# Side-chain swaps in a minibinder against a Giardia Trm112p-like protein

The site on the Trm112p-like protein of Giardia intestinalis posed a mixed chemical problem. Its helices and loops presented hydrophobic side chains among lysine, arginine and exposed backbone groups, so a binder had to cover nonpolar surface without leaving polar neighbours buried and unpaired.

Target sequence, which may be one domain of the protein: MYLSALGVLACPHCRAPFILSCTALQRDEFTDLHKRAKVSAILTRACWKRILNSCIAGKIAVPEKYALHDSDVVDPEALTDEEVDQFYELLFLQAVVEGELICSGCNKAYEIRNRIPRLTLLS

Starting 64-residue minibinder: KSERERREEALLEALENGEFSAEKMSSEARKALSELFGGMDPEQILAGASEEKLKEYARALFLQ

Predicted complex (target, then binder):
Amino acid sequence: MYLSALGVLACPHCRAPFILSCTALQRDEFTDLHKRAKVSAILTRACWKRILNSCIAGKIAVPEKYALHDSDVVDPEALTDEEVDQFYELLFLQAVVEGELICSGCNKAYEIRNRIPRLTLLS
Amino acid sequence: KSERERREEALLEALENGEFSAEKMSSEARKALSELFGGMDPEQILAGASEEKLKEYARALFLQ
């Protein structure tokens, strides 16, 4: 599960947002021609703050100057290519291999096993 | 366009056409959905995502 998924996934039971607990990460590699556009799309959305808070709680490294809790808007043209690469890696290449998604509403925990959160806990 | 970009376009088209189930999606759209979230099964993604949020997400990431 890439960290950007926290912007889309919600508890299938009560639909509240998730809190991430991460115990294992794996970095994927691939070439993407649209890194800046994809990073910008996430950093300018309200879900970014939830992703950031999950990274802090899970001790996932985030560049200190990009903890934009003081600003609701990020100017993607102000990011250097290196900064874009760092955020792209965080959001779209760092996969949670093991951990939990914890519903912020009902506290139900959904295991992340082998890169896959088990949201359909049946069978 | 790369093969990954073509699959992303297939996913966006499927979502715009209301294909919000793994059975209705083409193999290209299902693979793009899995890749988008780091190798998740499409069924797990669809269990946790609303159609509206998933469409908004795909539009934000794949429209240039």

All structures were predicted, and every change in binding was computed from them rather than measured. Each variant was made from, and compared with, the best design so far, called the template. Swaps always refer to binder residues.

## 1. Ile45Lys/Ala49Gln

Ile45Lys/Ala49Gln gave a large predicted loss. Binder Ile45 in helix 3 had grazed target Leu9, and Ala49 in the next loop had lightly touched target Val8 and Leu9. The variant could not be placed confidently. Long polar side chains probably suited this hydrophobic patch poorly, although the two effects were not separated.

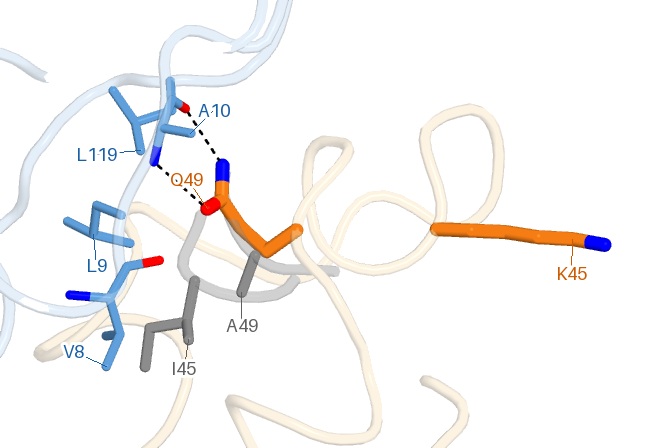
Ile45Lys/Ala49Gln, with old side chains in gray, new ones in orange, and target Val8, Leu9, Ala10 and Leu119 in blue. In every panel, a dashed line is a polar contact in that particular model; only those that persist from model to model count as bonds in the text.

## 2. Tyr57Glu/Ala60Thr

A large predicted loss followed Tyr57Glu/Ala60Thr, both in helix 4. Binder Tyr57 had hydrogen-bonded to target Ser4 and rested against Ser4, Val8 and Ile42, while Ala60 only skimmed target Ala41 and Arg45. No reliable complex emerged. Trading an aromatic ring for a carboxylate beside nonpolar residues was the likelier cause, but was not tested alone.

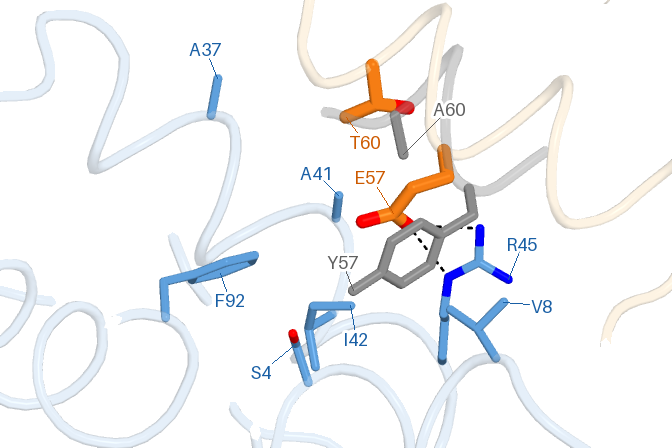
Tyr57Glu/Ala60Thr with target Ser4, Val8, Ala41, Ile42 and Arg45.

## 3. Phe37Asn/Ala60Val

Phe37Asn/Ala60Val produced a large predicted loss. In helix 2, binder Phe37 had covered target Ala5 and Val8 and formed a backbone hydrogen bond with target Tyr2, whereas binder Ala60 was peripheral. The variant's binding mode was uncertain. Asparagine could not supply the ring's hydrophobic surface, though valine, a weaker helix former than alanine, may also have contributed.

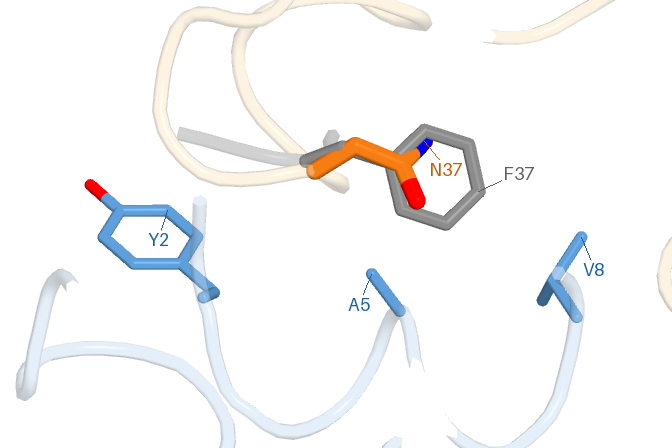
Phe37Asn beside target Tyr2, Ala5 and Val8.

## 4. Ala49Val

Ala49Val brought a predicted gain, and this variant became the template. The loop alanine had brushed target Val8 and Leu9, and valine brushed only Val8, so direct contacts did not explain the result. Elsewhere, binder Phe37 gained packing against target Leu9, and binder Gly38 gained a backbone hydrogen bond with target Met1. Binder Glu56 lost its packing against target Arg45 but kept the salt bridge. The branched side chain may have subtly reseated the binder.

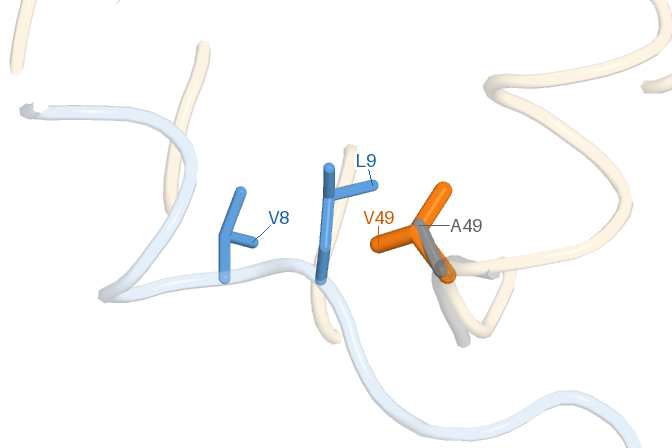
Ala49Val beside target Val8 and Leu9.

## 5. Phe37Asp

For Phe37Asp, the predicted loss was large. The binder's ring had lain across target Ala5, Val8 and Leu9, and with aspartate no dependable pose was found. This single swap isolated the importance of position 37, presumably because it both removed hydrophobic packing and brought a charge to a nonpolar surface.

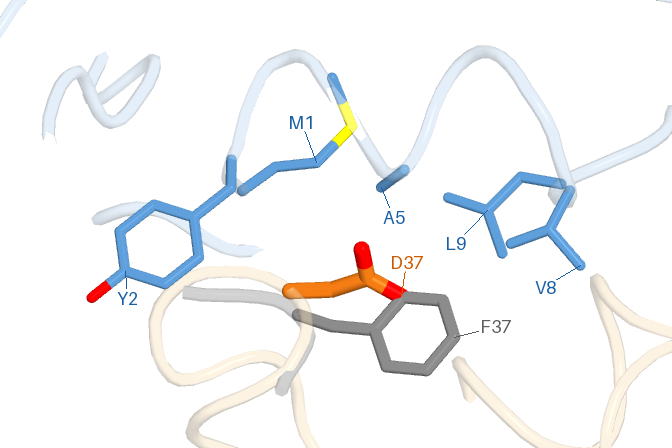
Phe37Asp laid onto the template's pose, with target Met1, Tyr2, Ala5, Val8 and Leu9.

## 6. Glu35Phe/Gly38Ile

Glu35Phe/Gly38Ile led to a large predicted loss. Binder Glu35 in helix 2 had scarcely reached target Tyr2, but the backbone of loop residue Gly38 had hydrogen-bonded to target Met1 and Arg115. The new interface could not be modelled confidently. Glycine allows close approaches and backbone angles that isoleucine resists, a plausible explanation that left a role for Phe35 open.

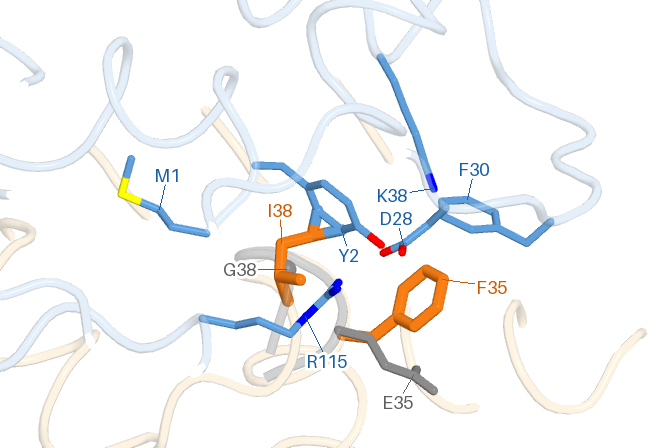
Glu35Phe/Gly38Ile with target Met1, Tyr2, Phe30 and Arg115.

## 7. Lys53Ala

Lys53Ala left predicted binding essentially unchanged and was not carried forward. Binder Lys53 in helix 4 had leaned on target Val8, whereas alanine only grazed target Arg45. Binder Tyr57 gained packing against target Ala41, while binder Arg4 came near the like-charged target Lys38. Either these changes offset each other or the lysine contributed little.

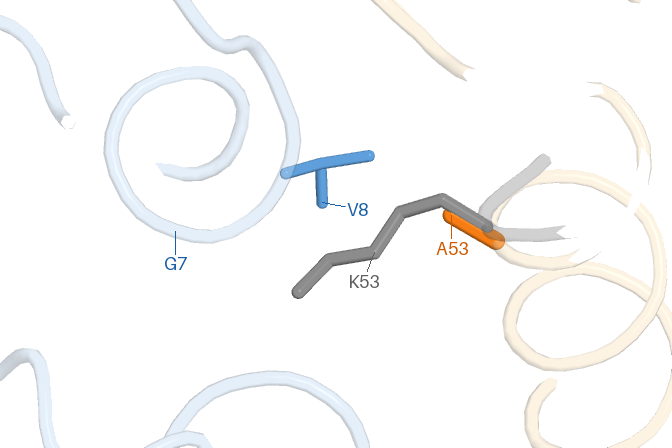
Lys53Ala beside target Gly7 and Val8.

## 8. Gln44Tyr/Leu61Asp

Combining Gln44Tyr and Leu61Asp caused a large predicted loss. Binder Gln44 in helix 3 had fitted against target Ile116, Arg118 and Thr120, hydrogen-bonding to the Leu119 and Thr120 backbone and the Thr120 side chain. Binder Leu61 in helix 4 had contacted target Lys38 and Phe92. The variant lacked a credible pose. Tyrosine may have disrupted the polar network, aspartate the packing, or both.

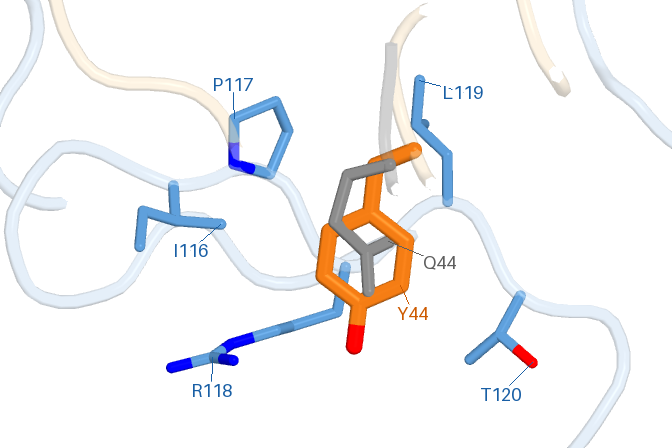
Gln44Tyr against the target segment from Ile116 to Thr120.

## 9. Leu36Tyr

Leu36Tyr resulted in a large predicted loss. The helix 2 leucine had made only glancing contact with target Tyr2, while tyrosine lay against target Lys38 and hydrogen-bonded to it. Binder Ala60 also gained packing against target Ala41. Binder Arg4 approached target Lys38, a possible repulsion, but that had also occurred with Lys53Ala. The contacts did not explain the loss.

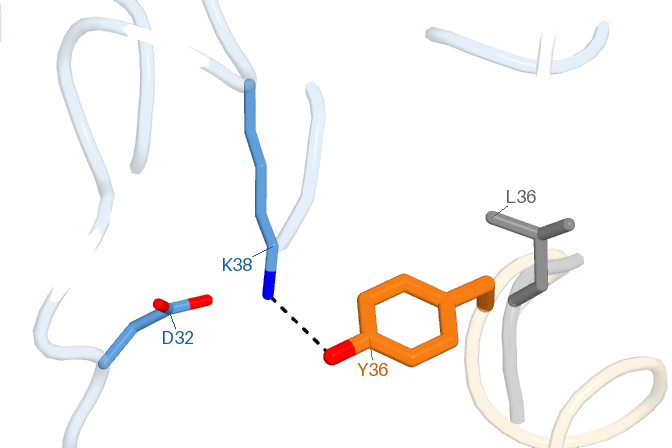
Leu36Tyr with target Asp32 and Lys38.

## 10. Gly48Trp/Glu56Tyr

A large predicted loss accompanied Gly48Trp/Glu56Tyr. Binder Gly48 in helix 3 had shared a backbone hydrogen bond with target Ala10, and Glu56 in helix 4 had formed a salt bridge with target Arg45. Placement of the variant was unreliable. Tryptophan may have blocked the close backbone approach, while tyrosine removed the charge needed for the ion pair.

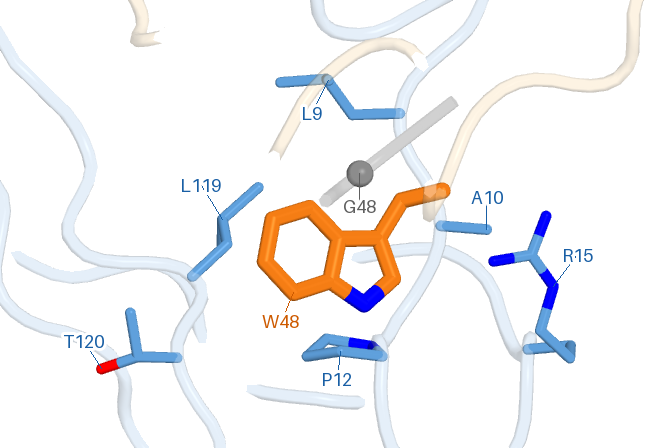
Gly48Trp with target Leu9, Ala10, Pro12, Arg15, Leu119 and Thr120.

## 11. Gly39Gln/Ile45Arg

Gly39Gln/Ile45Arg incurred a large predicted loss. The original contacts were faint: binder loop residue Gly39 with target Arg115 and Ile116, and binder Ile45 with target Leu9. No trustworthy pose was available to explain the outcome. As in variant 1, a positive charge replaced Ile45 near hydrophobic surface, but losing glycine could also have strained the loop.

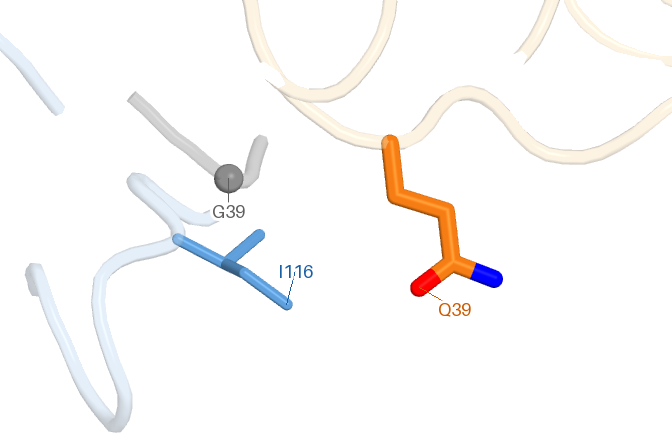
Gly39Gln laid onto the template's pose, beside target Ile116.

## 12. Gly38Ile/Gly48Tyr

With Gly38Ile/Gly48Tyr, there was a large predicted loss. Both binder glycines had hydrogen-bonded through their backbones, Gly38 to target Met1 and Arg115, and Gly48 to target Ala10. The variant had no well-defined placement, consistent with bulky side chains holding the chains apart at either position.

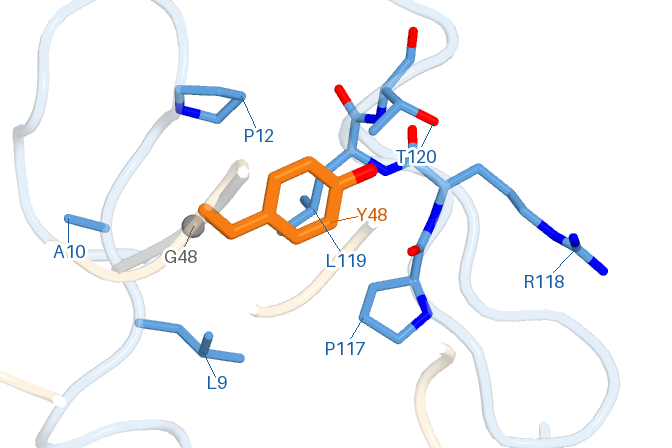
Gly48Tyr laid onto the template's pose, with target Leu9, Ala10, Pro12 and Pro117 to Thr120.

## 13. Ala47Lys/Leu61Asn

Ala47Lys/Leu61Asn showed a large predicted loss. Binder Ala47 in helix 3 had just reached target Pro12, Leu119 and Thr120, while Leu61 had nestled against target Lys38 and Phe92. The resulting complex was uncertain. Together with variant 8, this suggested a preference for a nonpolar residue at position 61, although each test included another swap.

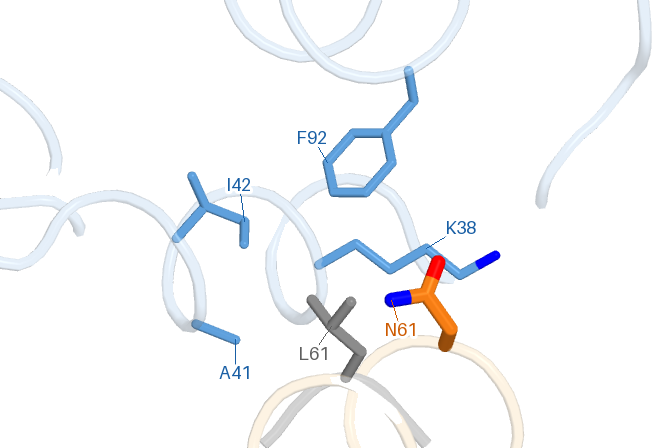
Leu61Asn with target Lys38, Ala41, Ile42 and Phe92.

## 14. Gln64Val

Gln64Val was about neutral for predicted binding, so the template was kept. At the binder's C-terminus, valine rested against target His34 and Ala37 just as glutamine had, which probably explained the tolerance. The salt bridge between binder Glu8 and target Lys38 disappeared without an evident net cost.

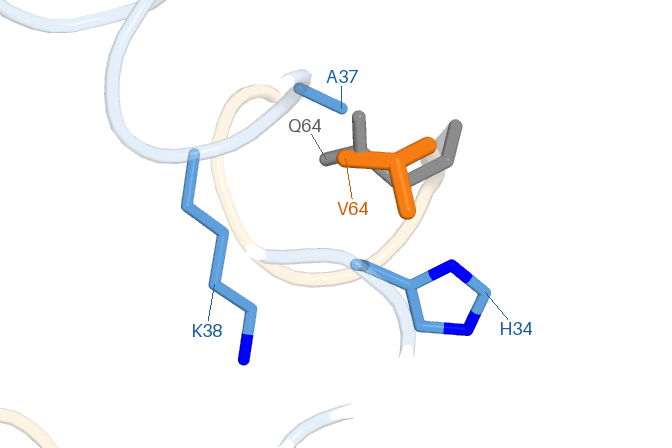
Gln64Val beside target His34, Ala37 and Lys38.

## 15. Gln44Ile/Gln64Tyr

The outcome of Gln44Ile/Gln64Tyr was a large predicted loss. Isoleucine could not reproduce the glutamine side chain's hydrogen bonding near target Leu119 and Thr120, and no convincing pose emerged. Because binder position 64 had accepted valine, position 44 was the likelier source, though tyrosine might have crowded target His34 and Ala37.

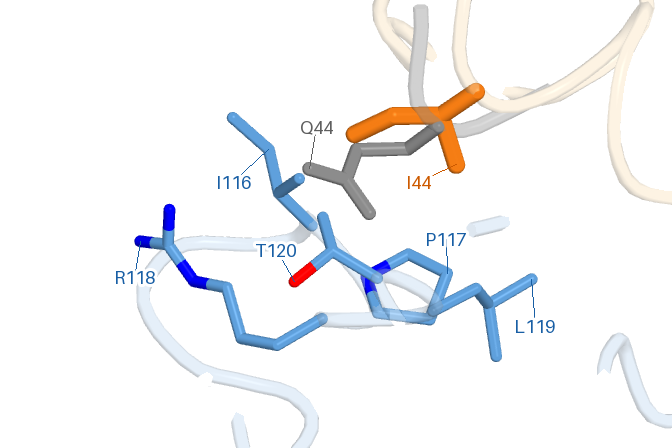
Gln44Ile against target Ile116, Pro117, Arg118, Leu119 and Thr120.

## 16. Asp41Phe/Ala60Phe

Asp41Phe/Ala60Phe gave a predicted loss. At binder loop position 41, phenylalanine turned a light touch on target Ile116 into packing. Binder Phe60 grazed target Ala41, as alanine had, and also Arg45. However, the backbone hydrogen bond between binder Gly38 and target Met1 was lost. Accommodating one or both rings may have cost more than the added packing returned.

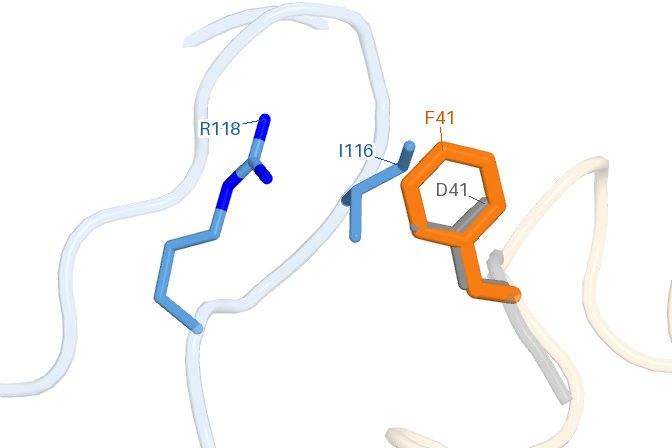
Asp41Phe beside target Ile116 and Arg118.

## 17. Gln44Glu/Lys53Glu

Gln44Glu/Lys53Glu yielded a predicted gain, and both swaps joined Ala49Val in the template. Binder Glu44 kept the hydrogen bonds to target Leu119 and Thr120 and the packing against Arg118 and Thr120, but no longer packed against Ile116. Binder Glu53 touched target Val8 more lightly than lysine had. Glutamate resembles glutamine in shape and readily accepts hydrogen bonds, and the added negative charge may have complemented this arginine-rich site. No new salt bridge appeared, however, and neither swap could be credited alone.

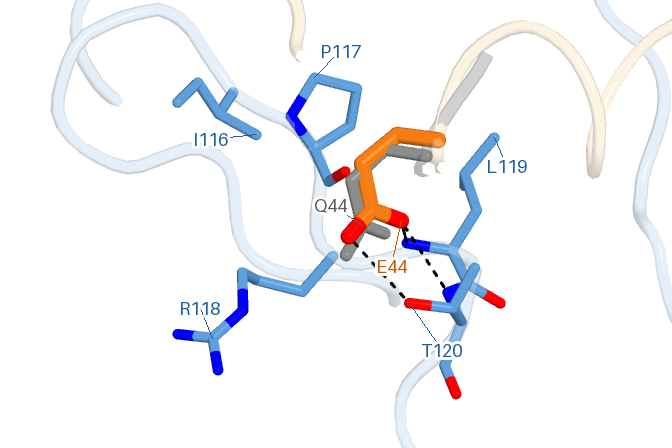
Gln44Glu with the target segment from Ile116 to Thr120.

## 18. Arg4Leu/Ala60Tyr

A predicted loss came with Arg4Leu/Ala60Tyr. In helix 1, binder Arg4 had lain against target Phe30 and near Lys38, whereas leucine merely brushed target Asp32. Binder Tyr60 settled against target Ala37, Ser40 and Ala41, where alanine had made little contact. Binder Glu5 gained packing against target Leu33, and binder Glu8 exchanged its salt bridge with target Lys38 for a hydrogen bond to target His34. The lost helix 1 contacts may have outweighed the new ones.

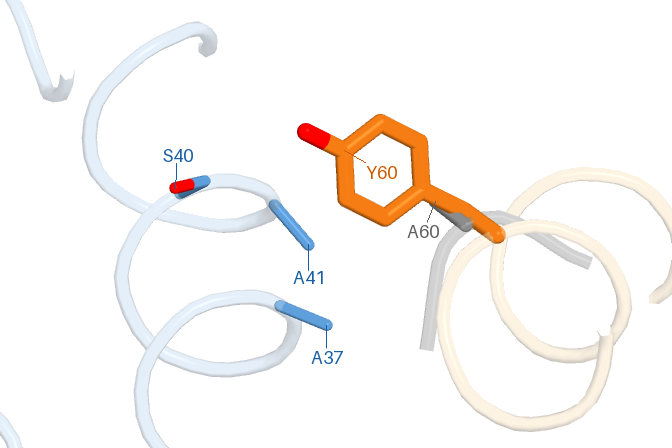
Ala60Tyr beside target Ala37, Ser40 and Ala41.

## The final design

The best design was variant 17, which carried Gln44Glu/Ala49Val/Lys53Glu. It showed a large predicted gain over the start and a confidently modelled interface.

Final sequence: KSERERREEALLEALENGEFSAEKMSSEARKALSELFGGMDPEEILAGVSEEELKEYARALFLQ

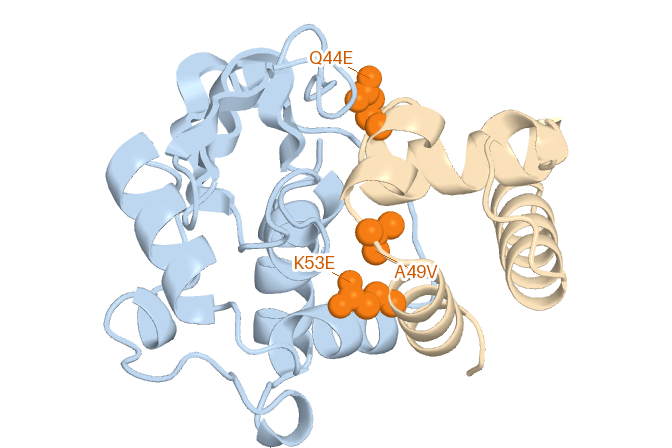
The final complex, with the target in pale blue, the binder in pale orange and the side chains changed by Gln44Glu/Ala49Val/Lys53Glu as orange spheres.

## What this target wants from a binder

The predictions favored hydrophobic cover around target Ala5, Val8 and Leu9, most clearly from binder Phe37. Binder Tyr57, Leu61 and the unvaried Met40 extended the nonpolar contact, and valine was preferred to alanine at position 49. Polar anchoring came from the backbones of binder Gly38 and Gly48 and from glutamine or glutamate at position 44, facing target Leu119 and Thr120. Glutamates at binder positions 44 and 53 were favored as a pair, while alanine at 53 and valine at 64 were tolerated.

The predictions directly disfavored aspartate at binder position 37 and tyrosine at 36. Paired swaps argued, less conclusively, against bulk at 38 and 48, polar or charged replacements at 45 and 61, glutamate at 57, isoleucine or tyrosine at 44, and larger residues at 60. Overall, the predictions favored preserving the hydrophobic contacts and backbone hydrogen bonds over adding aromatic rings at lightly contacting positions.